# A nanobody on the helices and loop of a lipoprotein

The surface this nanobody covers belongs to a lipoprotein. It is built from helices and an adjoining loop, with hydrophobic side chains lying among charged and polar ones. All structures here are computed, and every change in binding reflects how a predictive model rates the interface, with nothing measured.

Target: MKKFAVVLSVPLLLSACAYFQKNPDAGEPVTDTTTQRSVNDVVACLTQVATSHNAAFKSTAIPQGQMLDFGDSNIIKVRSDNGATTYRFYAGKRHVNNLWIETAGKTCAP

Starting nanobody: QVQLVESGGGLVQPGRSLRLSCAASGYTISDDLMAWYRQAPGKQRELVASILTEDLTAYADSVKGRFTISRDNGKNTVYLQMNSLKPEDTAVYYCNVIEKGYWGQGTQVTVSS

A model of the two together, with the target as the first chain:
């Protein structure tokens, strides 16, 4: 069959892969905890800690919070949830200079 | 009251090994991110290796494959096994509790023929 059948199947190819890329909670976090601090206070604390290690992150809005990208697939997601704030860390590639990210939640999301 | 005491430094020939120890007292280090730094004369202090758990370690590129950081929480001690030593490894080596800023006084490692 001609181009018409091929055109109709293209939208189906995007459904599963696009869904996973739009669902930031699909992976398994290595840290998954809660805090009474607000999302803004957690992010401000993470900014201070990152600065003390001469590091930075890119912040992106996600539902009810922020996704913080430290590079090398090191991701922290911070969300307001039922009167508290969830803190999830997804570990990527580890270097001698970025291992502090593993401990940032103890400081910023107690 | 908190004290970190490094030991195991010395003068060795290139290609030899040394094992450094860092014994902590007055503070339990079992849950801390621990590091070894080194400082050669006229150079900045550099982070050499770090450990959070036995399975979470990281190394500077200059020492990967030659140095191994480990910990014995029962002895409240961190180790640095240094194999295939080179003259470029000559430095004072310091143990550090990264998030607390506790430092030892250092142990000299000299690699020379």
């Amino acid at each position: 069959m001609k181009k018409f059948a091929v055109v109709l199947s293209v939208p189906l190819l995007l459904s599963a892969c696009a869904y996973f890329q739009k669902n930031p909670d699909a992976g398994e976090p290595v840290t998954d905890t809660t805090t009474q601090r607000s999302v803004n206070d957690v992010v401000a604390c993470l900014t201070q800690v990152a600065t003390s290690h001469n590091a930075a992150f890119k912040s992106t809005a996600i539902p009810q919070g922020q996704m913080l990208d430290f590079g090398d697939s090191n991701i922290i997601k911070v969300r307001s949830d039922n009167g508290a704030t969830t803190y999830r860390f997804y570990a990527g590639k580890r270097h001698v200079n970025n291992l502090w990210i593993e401990t940032a939640g103890k400081t910023c999301a107690p | 009251q908190v004290q970190l005491v490094e030991s195991g430094g010395g003068l060795v020939q290139p290609g030899r090994s040394l094992r450094l120890s860092c014994a902590a007292s007055g503070y339990t280090i079992s849950d801390d991110l621990m590091a070894w730094y080194r400082q050669a004369p006229g150079k900045q202090r550099e982070l050499v290796a770090s450990i959070l758990t036995e399975d979470l370690t990281a190394y500077a590129d200059s020492v990967k494959g030659r140095f191994t950081i480990s910990r014995d929480n029962g002895k409240n001690t961190v180790y640095l096994q240094m194999n295939s030593l080179k003259p470029e490894d000559t430095a004072v080596y310091y143990c550090n509790v990264i998030e607390k800023g506790y430092w030892g006084q250092g142990t000299q490692v000299t690699v020379s023929s």

Numbering runs sequentially along each chain. At the start, binder Leu33 in CDR1 rests on target Leu99 and Trp100, and framework Leu47 on target Val96. In CDR2, Leu52 meets target Glu102 and Thr103, Leu56 meets target Arg94 and Glu102, and Ala58 meets target His95 and Val96. Glu99 in CDR3 hydrogen-bonds to target His53.

Every swap is made in the binder, on the working design, meaning the best so far.

## The polar rim and hydrophobic center

We need a binder at least as good as the start. Does Leu56Asn with Glu99Pro clear that bar?

Prediction: No, it falls far short, with no reliable pose. Asparagine offers less nonpolar surface to target Arg94 and Glu102, and proline cannot reproduce the side-chain hydrogen bond to target His53.

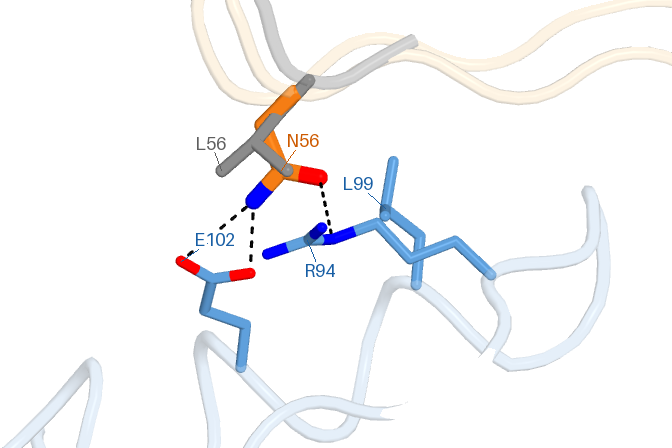
Leu56Asn beside target Arg94, Leu99 and Glu102, with the old side chain gray, the new one orange and target residues blue. These views use one predicted model apiece and draw its polar contacts as dashes; some don't hold up in repeat predictions, and the text doesn't count them.

Should Asp31Asn with Leu33Val and Ser50Arg be considered a gain-of-binding variant?

Prediction: No, it loses heavily and cannot be placed confidently. Asp31 only brushes target Lys106, but valine shortens the reach toward target Leu99 and Trp100, and arginine may crowd target Val96 and Leu99.

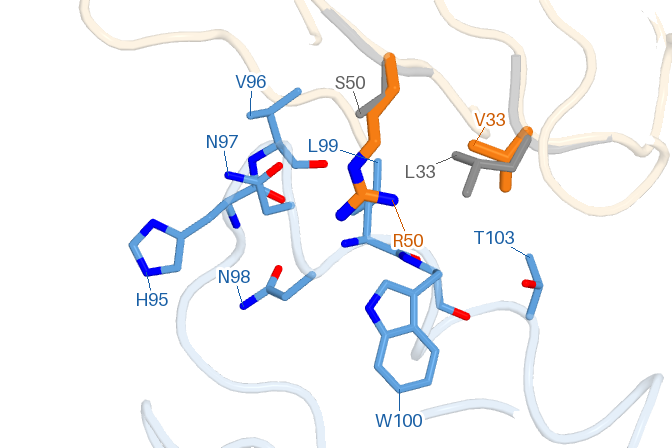
Ser50Arg and Leu33Val overlaid on the earlier pose, near target Val96, Leu99 and Trp100.

Is Ser50Pro with Ile51Tyr worth synthesizing for tighter binding?

Prediction: No, it probably binds far worse, and its pose is uncertain. Both original residues hardly reach the target, so contacts explain little. The swaps may distort the base of CDR2.

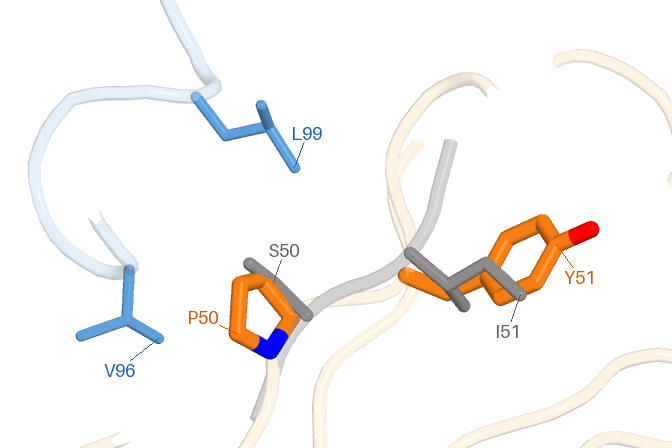
Ser50Pro and Ile51Tyr overlaid on the earlier pose, near target Val96 and Leu99.

Does Leu33Glu with Tyr59Leu gain affinity?

Prediction: No, affinity drops sharply and no dependable pose emerges. Tyr59 only grazes target Val96, while glutamate puts a charge where leucine covers target Leu99 and Trp100, a plausible cost.

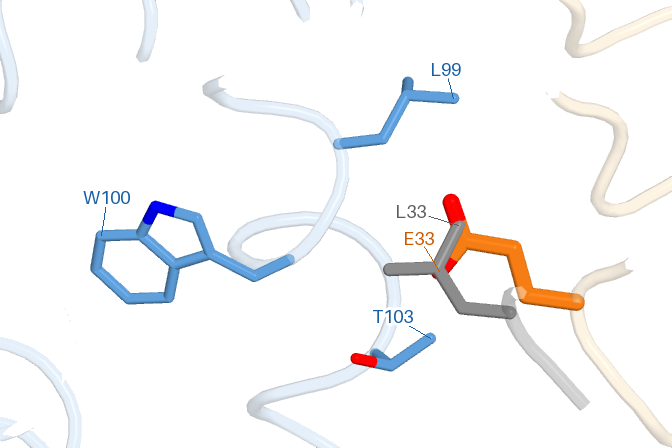
Leu33Glu beside target Leu99, Trp100 and Thr103.

## His53 and the surface under CDR2

If we make Thr57Ser with Glu99Asp, does the binder lose grip?

Prediction: No, its grip tightens. Aspartate keeps the hydrogen bond to target His53 and now also packs against it, while position 57 still just grazes target Leu99. The shorter acid may fit better, though neither swap is tested alone. Both enter the working design.

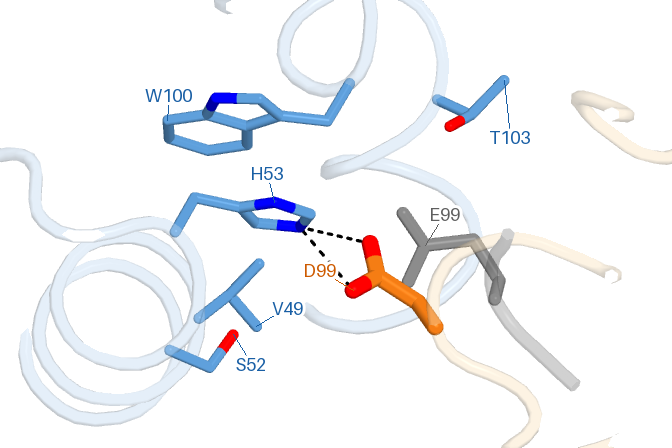
Glu99Asp beside target Ser52, His53 and Trp100.

Do Leu56Ile, Ser57Thr and Tyr59Val together leave binding unchanged?

Prediction: Yes, about unchanged. Isoleucine covers target Arg94, Leu99 and Glu102 as leucine does in the working design, and positions 57 and 59 stay marginal. Binder Ala58 gains contact with target Leu99, to no evident benefit. The swaps are not kept.

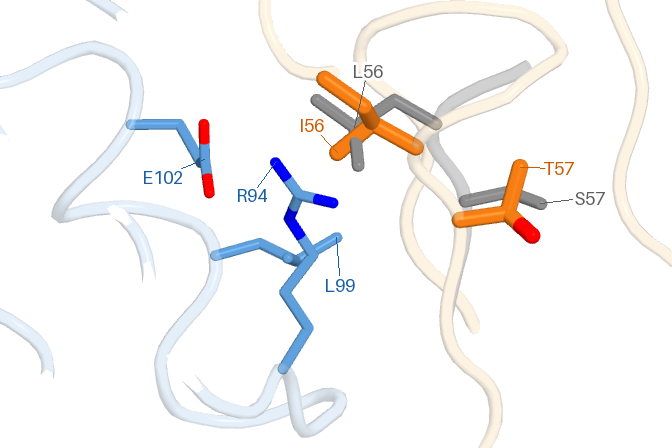
Leu56Ile and Ser57Thr beside target Arg94, Leu99 and Glu102.

Does Leu52Val with Ser57Ala and Ala58Asp at least match the working design?

Prediction: No, it falls short. Position 52 trades target Thr103 for Leu99 and Glu102, and 57 remains peripheral. Asp58 adds contact with target His95 and, like binder Ser50, now hydrogen-bonds to the target's Val96 backbone. Binder Leu47 also reaches target Asn97. Partly burying a charge may cost more than these additions return.

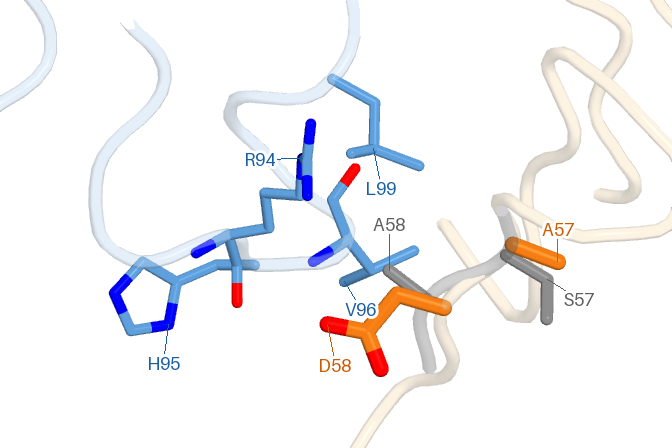
Ala58Asp and Ser57Ala near target His95, Val96 and Leu99.

Should Leu33Phe with Ser50Thr and Ala58Val count as a gain in binding?

Prediction: No, the loss is large and the pose unresolved. Each side chain grows, perhaps beyond the room around target Val96, Leu99 and Trp100.

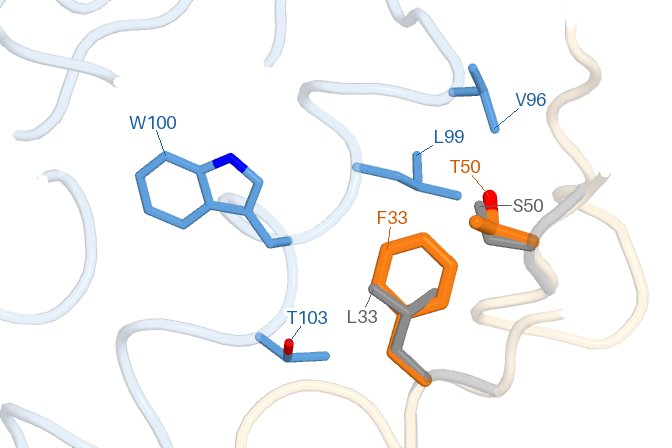
Leu33Phe and Ser50Thr overlaid on the earlier pose, near target Val96, Leu99 and Trp100.

## Arg94, Glu102 and the neighboring helix surface

Is Leu56Arg with Asp99Glu worth making for a tighter binder?

Prediction: No, it probably binds much worse. Arg56 forms a salt bridge with target Glu102, but leaves target Leu99 and brings a like charge near target Arg94. Binder Glu99 bonds to target Thr103 instead of His53. A new hydrogen bond from binder Asp55's backbone to target Arg94 apparently cannot compensate.

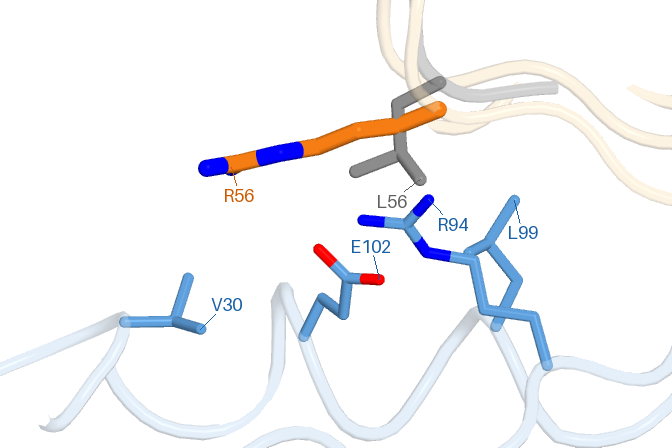
Leu56Arg beside target Arg94, Leu99 and Glu102.

Does Leu56Gln with Asp99Asn raise affinity?

Prediction: No, it greatly reduces affinity. Glutamine hydrogen-bonds to target Glu102 but gives up packing on target Arg94 and Leu99. Asparagine keeps the bond to target His53 without the packing or the charge. Hydrogen bonds seem a poor substitute for close fit here.

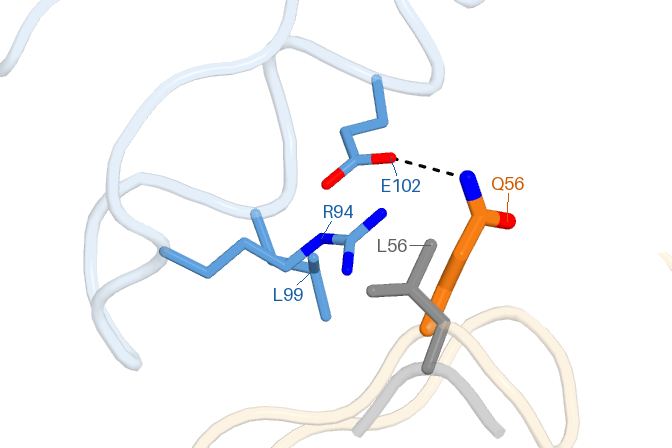
Leu56Gln beside target Arg94, Leu99 and Glu102.

Would Leu52Asn with Ala58Val and Asp99Thr loosen the binder's grip?

Prediction: Yes, severely, leaving no trustworthy pose. The swaps disturb the working design's contacts with target Thr103, Val96 and His53, respectively, and any could be responsible.

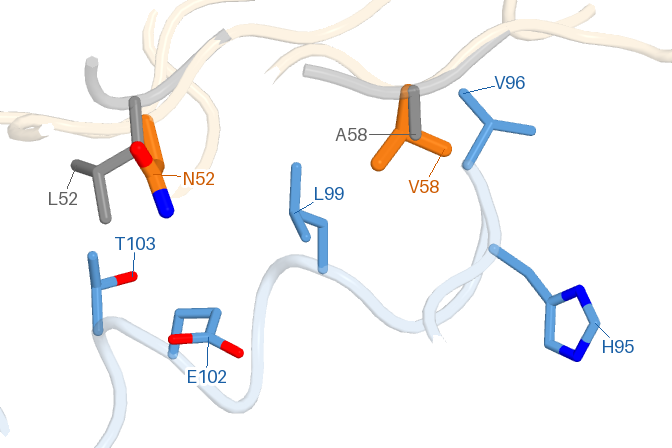
Ala58Val and Leu52Asn overlaid on the earlier pose, near target Val96, Glu102 and Thr103.

## Around Val96 and Leu99

Does Asp31Tyr with Ser50Phe leave binding unchanged?

Prediction: No, binding falls steeply and the placement is uncertain. In the working design, Asp31 bonds to target Lys106 through its backbone, which tyrosine could also do. Suspicion therefore leans toward a ring crowding target Val96 and Leu99.

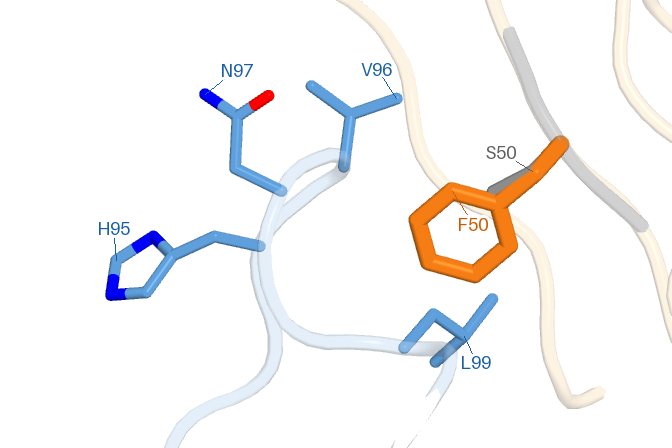
Ser50Phe overlaid on the earlier pose, near target Val96 and Leu99.

Does Ser50Ala with Leu56Ile and Ser57Leu meet the working design's standard?

Prediction: Yes, and surpasses it. The contacts do not show why: Ile56 keeps leucine's partners, while Ala50 and Leu57 remain at the fringe. Extra nonpolar character near target Val96 and Leu99 may help, and Ile56 has already appeared in a neutral variant. All three swaps join the working design.

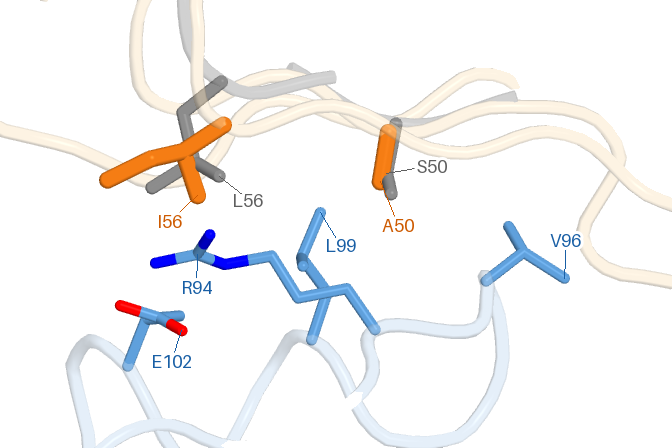
Leu56Ile and Ser50Ala near target Arg94, Val96, Leu99 and Glu102.

Is Ala50Tyr with Leu57Trp a gain-of-binding variant?

Prediction: No, it loses a great deal. Tyrosine now presses on target Val96 and Leu99, tryptophan stays peripheral, and binder Asp31 loses its backbone bond to target Lys106. The added bulk may shift the whole nanobody.

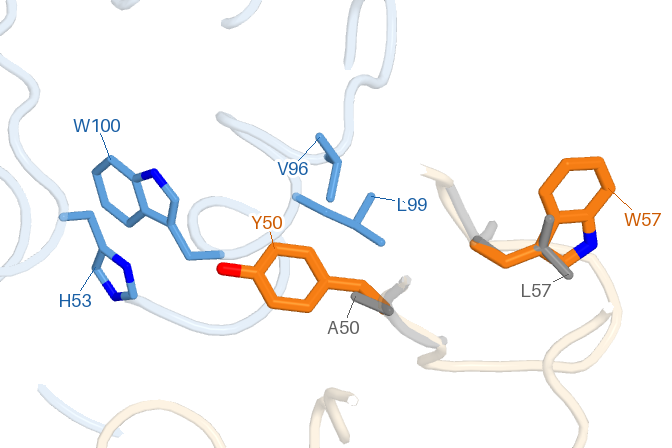
Ala50Tyr and Leu57Trp near target Val96, Leu99 and Trp100.

## The loop from Arg94 to Asn97

Does Ile56His with Ala58Ile merit synthesis if we want tighter binding?

Prediction: No, it probably binds far more weakly, with no convincing pose. Histidine makes a hydrophobic contact more polar, and isoleucine may not fit where alanine meets target His95 and Val96.

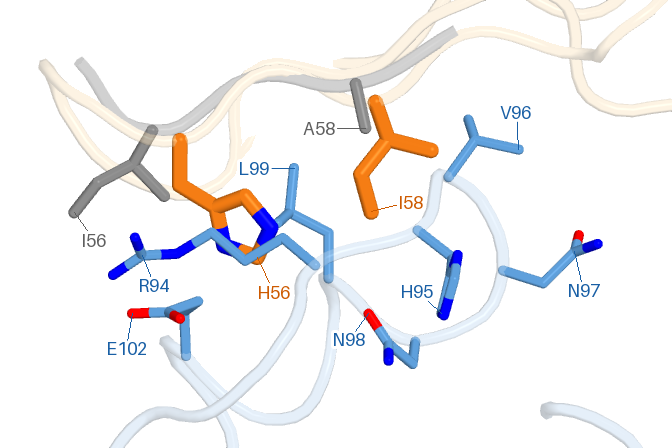
Ile56His and Ala58Ile overlaid on the earlier pose, near target Arg94, His95, Val96 and Glu102.

Does Ile56His with Leu57Lys and Tyr59Ile improve affinity?

Prediction: No, affinity falls markedly. Histidine hydrogen-bonds to target Arg94 and Glu102 but no longer packs against Glu102 or target Leu99. Positions 57 and 59 still make only glancing contact, so the lost packing is a reasonable suspect.

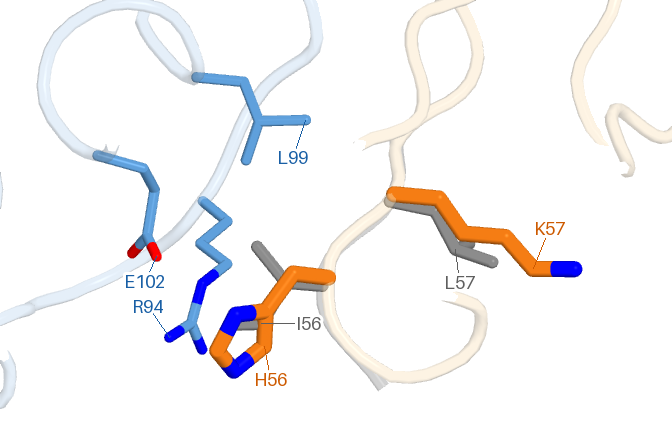
Ile56His and Leu57Lys beside target Arg94, Leu99 and Glu102.

With Asp32Ser, Ala58Val and Asp99Ile, does the binder lose its hold?

Prediction: Yes, its hold weakens greatly and no pose is credible. Asp32 only skims target Lys106, but isoleucine's side chain cannot hydrogen-bond to target His53, and valine may crowd the target loop.

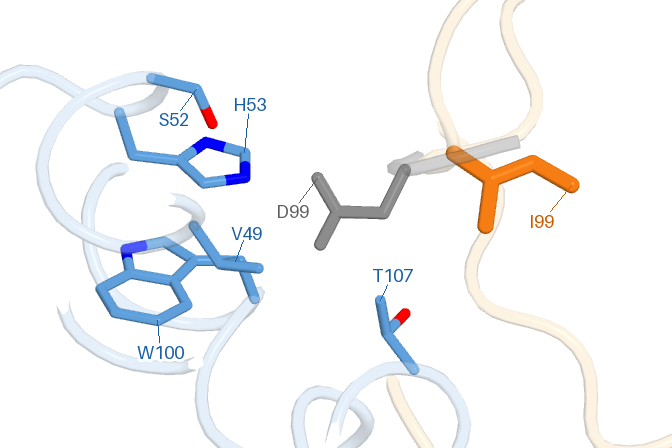
Asp99Ile overlaid on the earlier pose, near target Ser52, His53 and Trp100.

Does binding stay the same with Leu57Phe and Ala58Asn?

Prediction: No, it goes far down, without a settled pose. Leu57 has little contact to lose, whereas asparagine adds size and polarity against target His95 and Val96, possibly too much.

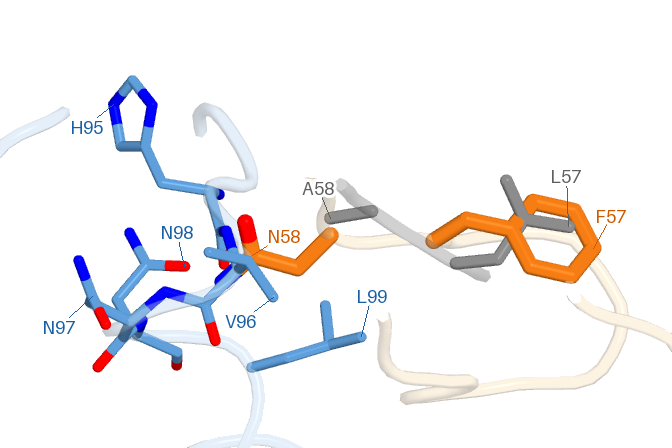
Ala58Asn and Leu57Phe overlaid on the earlier pose, near target His95, Val96 and Leu99.

## What this surface asks of a binder

The best design carries Ser50Ala, Leu56Ile, Thr57Leu and Glu99Asp. It has a confidently modelled interface and is predicted to bind far better than the start.

Final nanobody: QVQLVESGGGLVQPGRSLRLSCAASGYTISDDLMAWYRQAPGKQRELVAAILTEDILAYADSVKGRFTISRDNGKNTVYLQMNSLKPEDTAVYYCNVIDKGYWGQGTQVTVSS

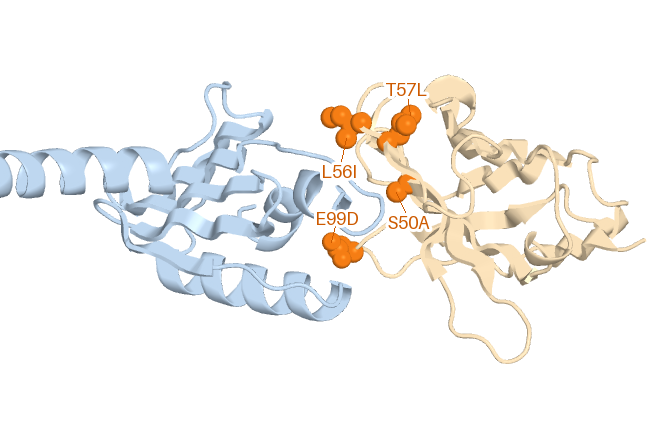
The final complex, with the target pale blue, the binder pale orange and side chains that differ from the start as orange spheres.

Because the swaps come in groups, preferences at single positions are inferences. The predictions favor an aliphatic core: binder Leu33 on target Leu99 and Trp100, Leu47 on target Val96, Leu52 on target Thr103, and isoleucine or leucine at 56 across target Arg94, Leu99 and Glu102. At the edges, they favor Asp99 against target His53 and a preserved backbone bond from Asp31 to target Lys106.

Near target Val96, they favor alanine at binder positions 50 and 58, while the peripheral position 57 accepts leucine. They argue against bulk at 50 or 58, against removing the acid at 99, and against polar or charged side chains at 56, even when these offer a new hydrogen bond or salt bridge.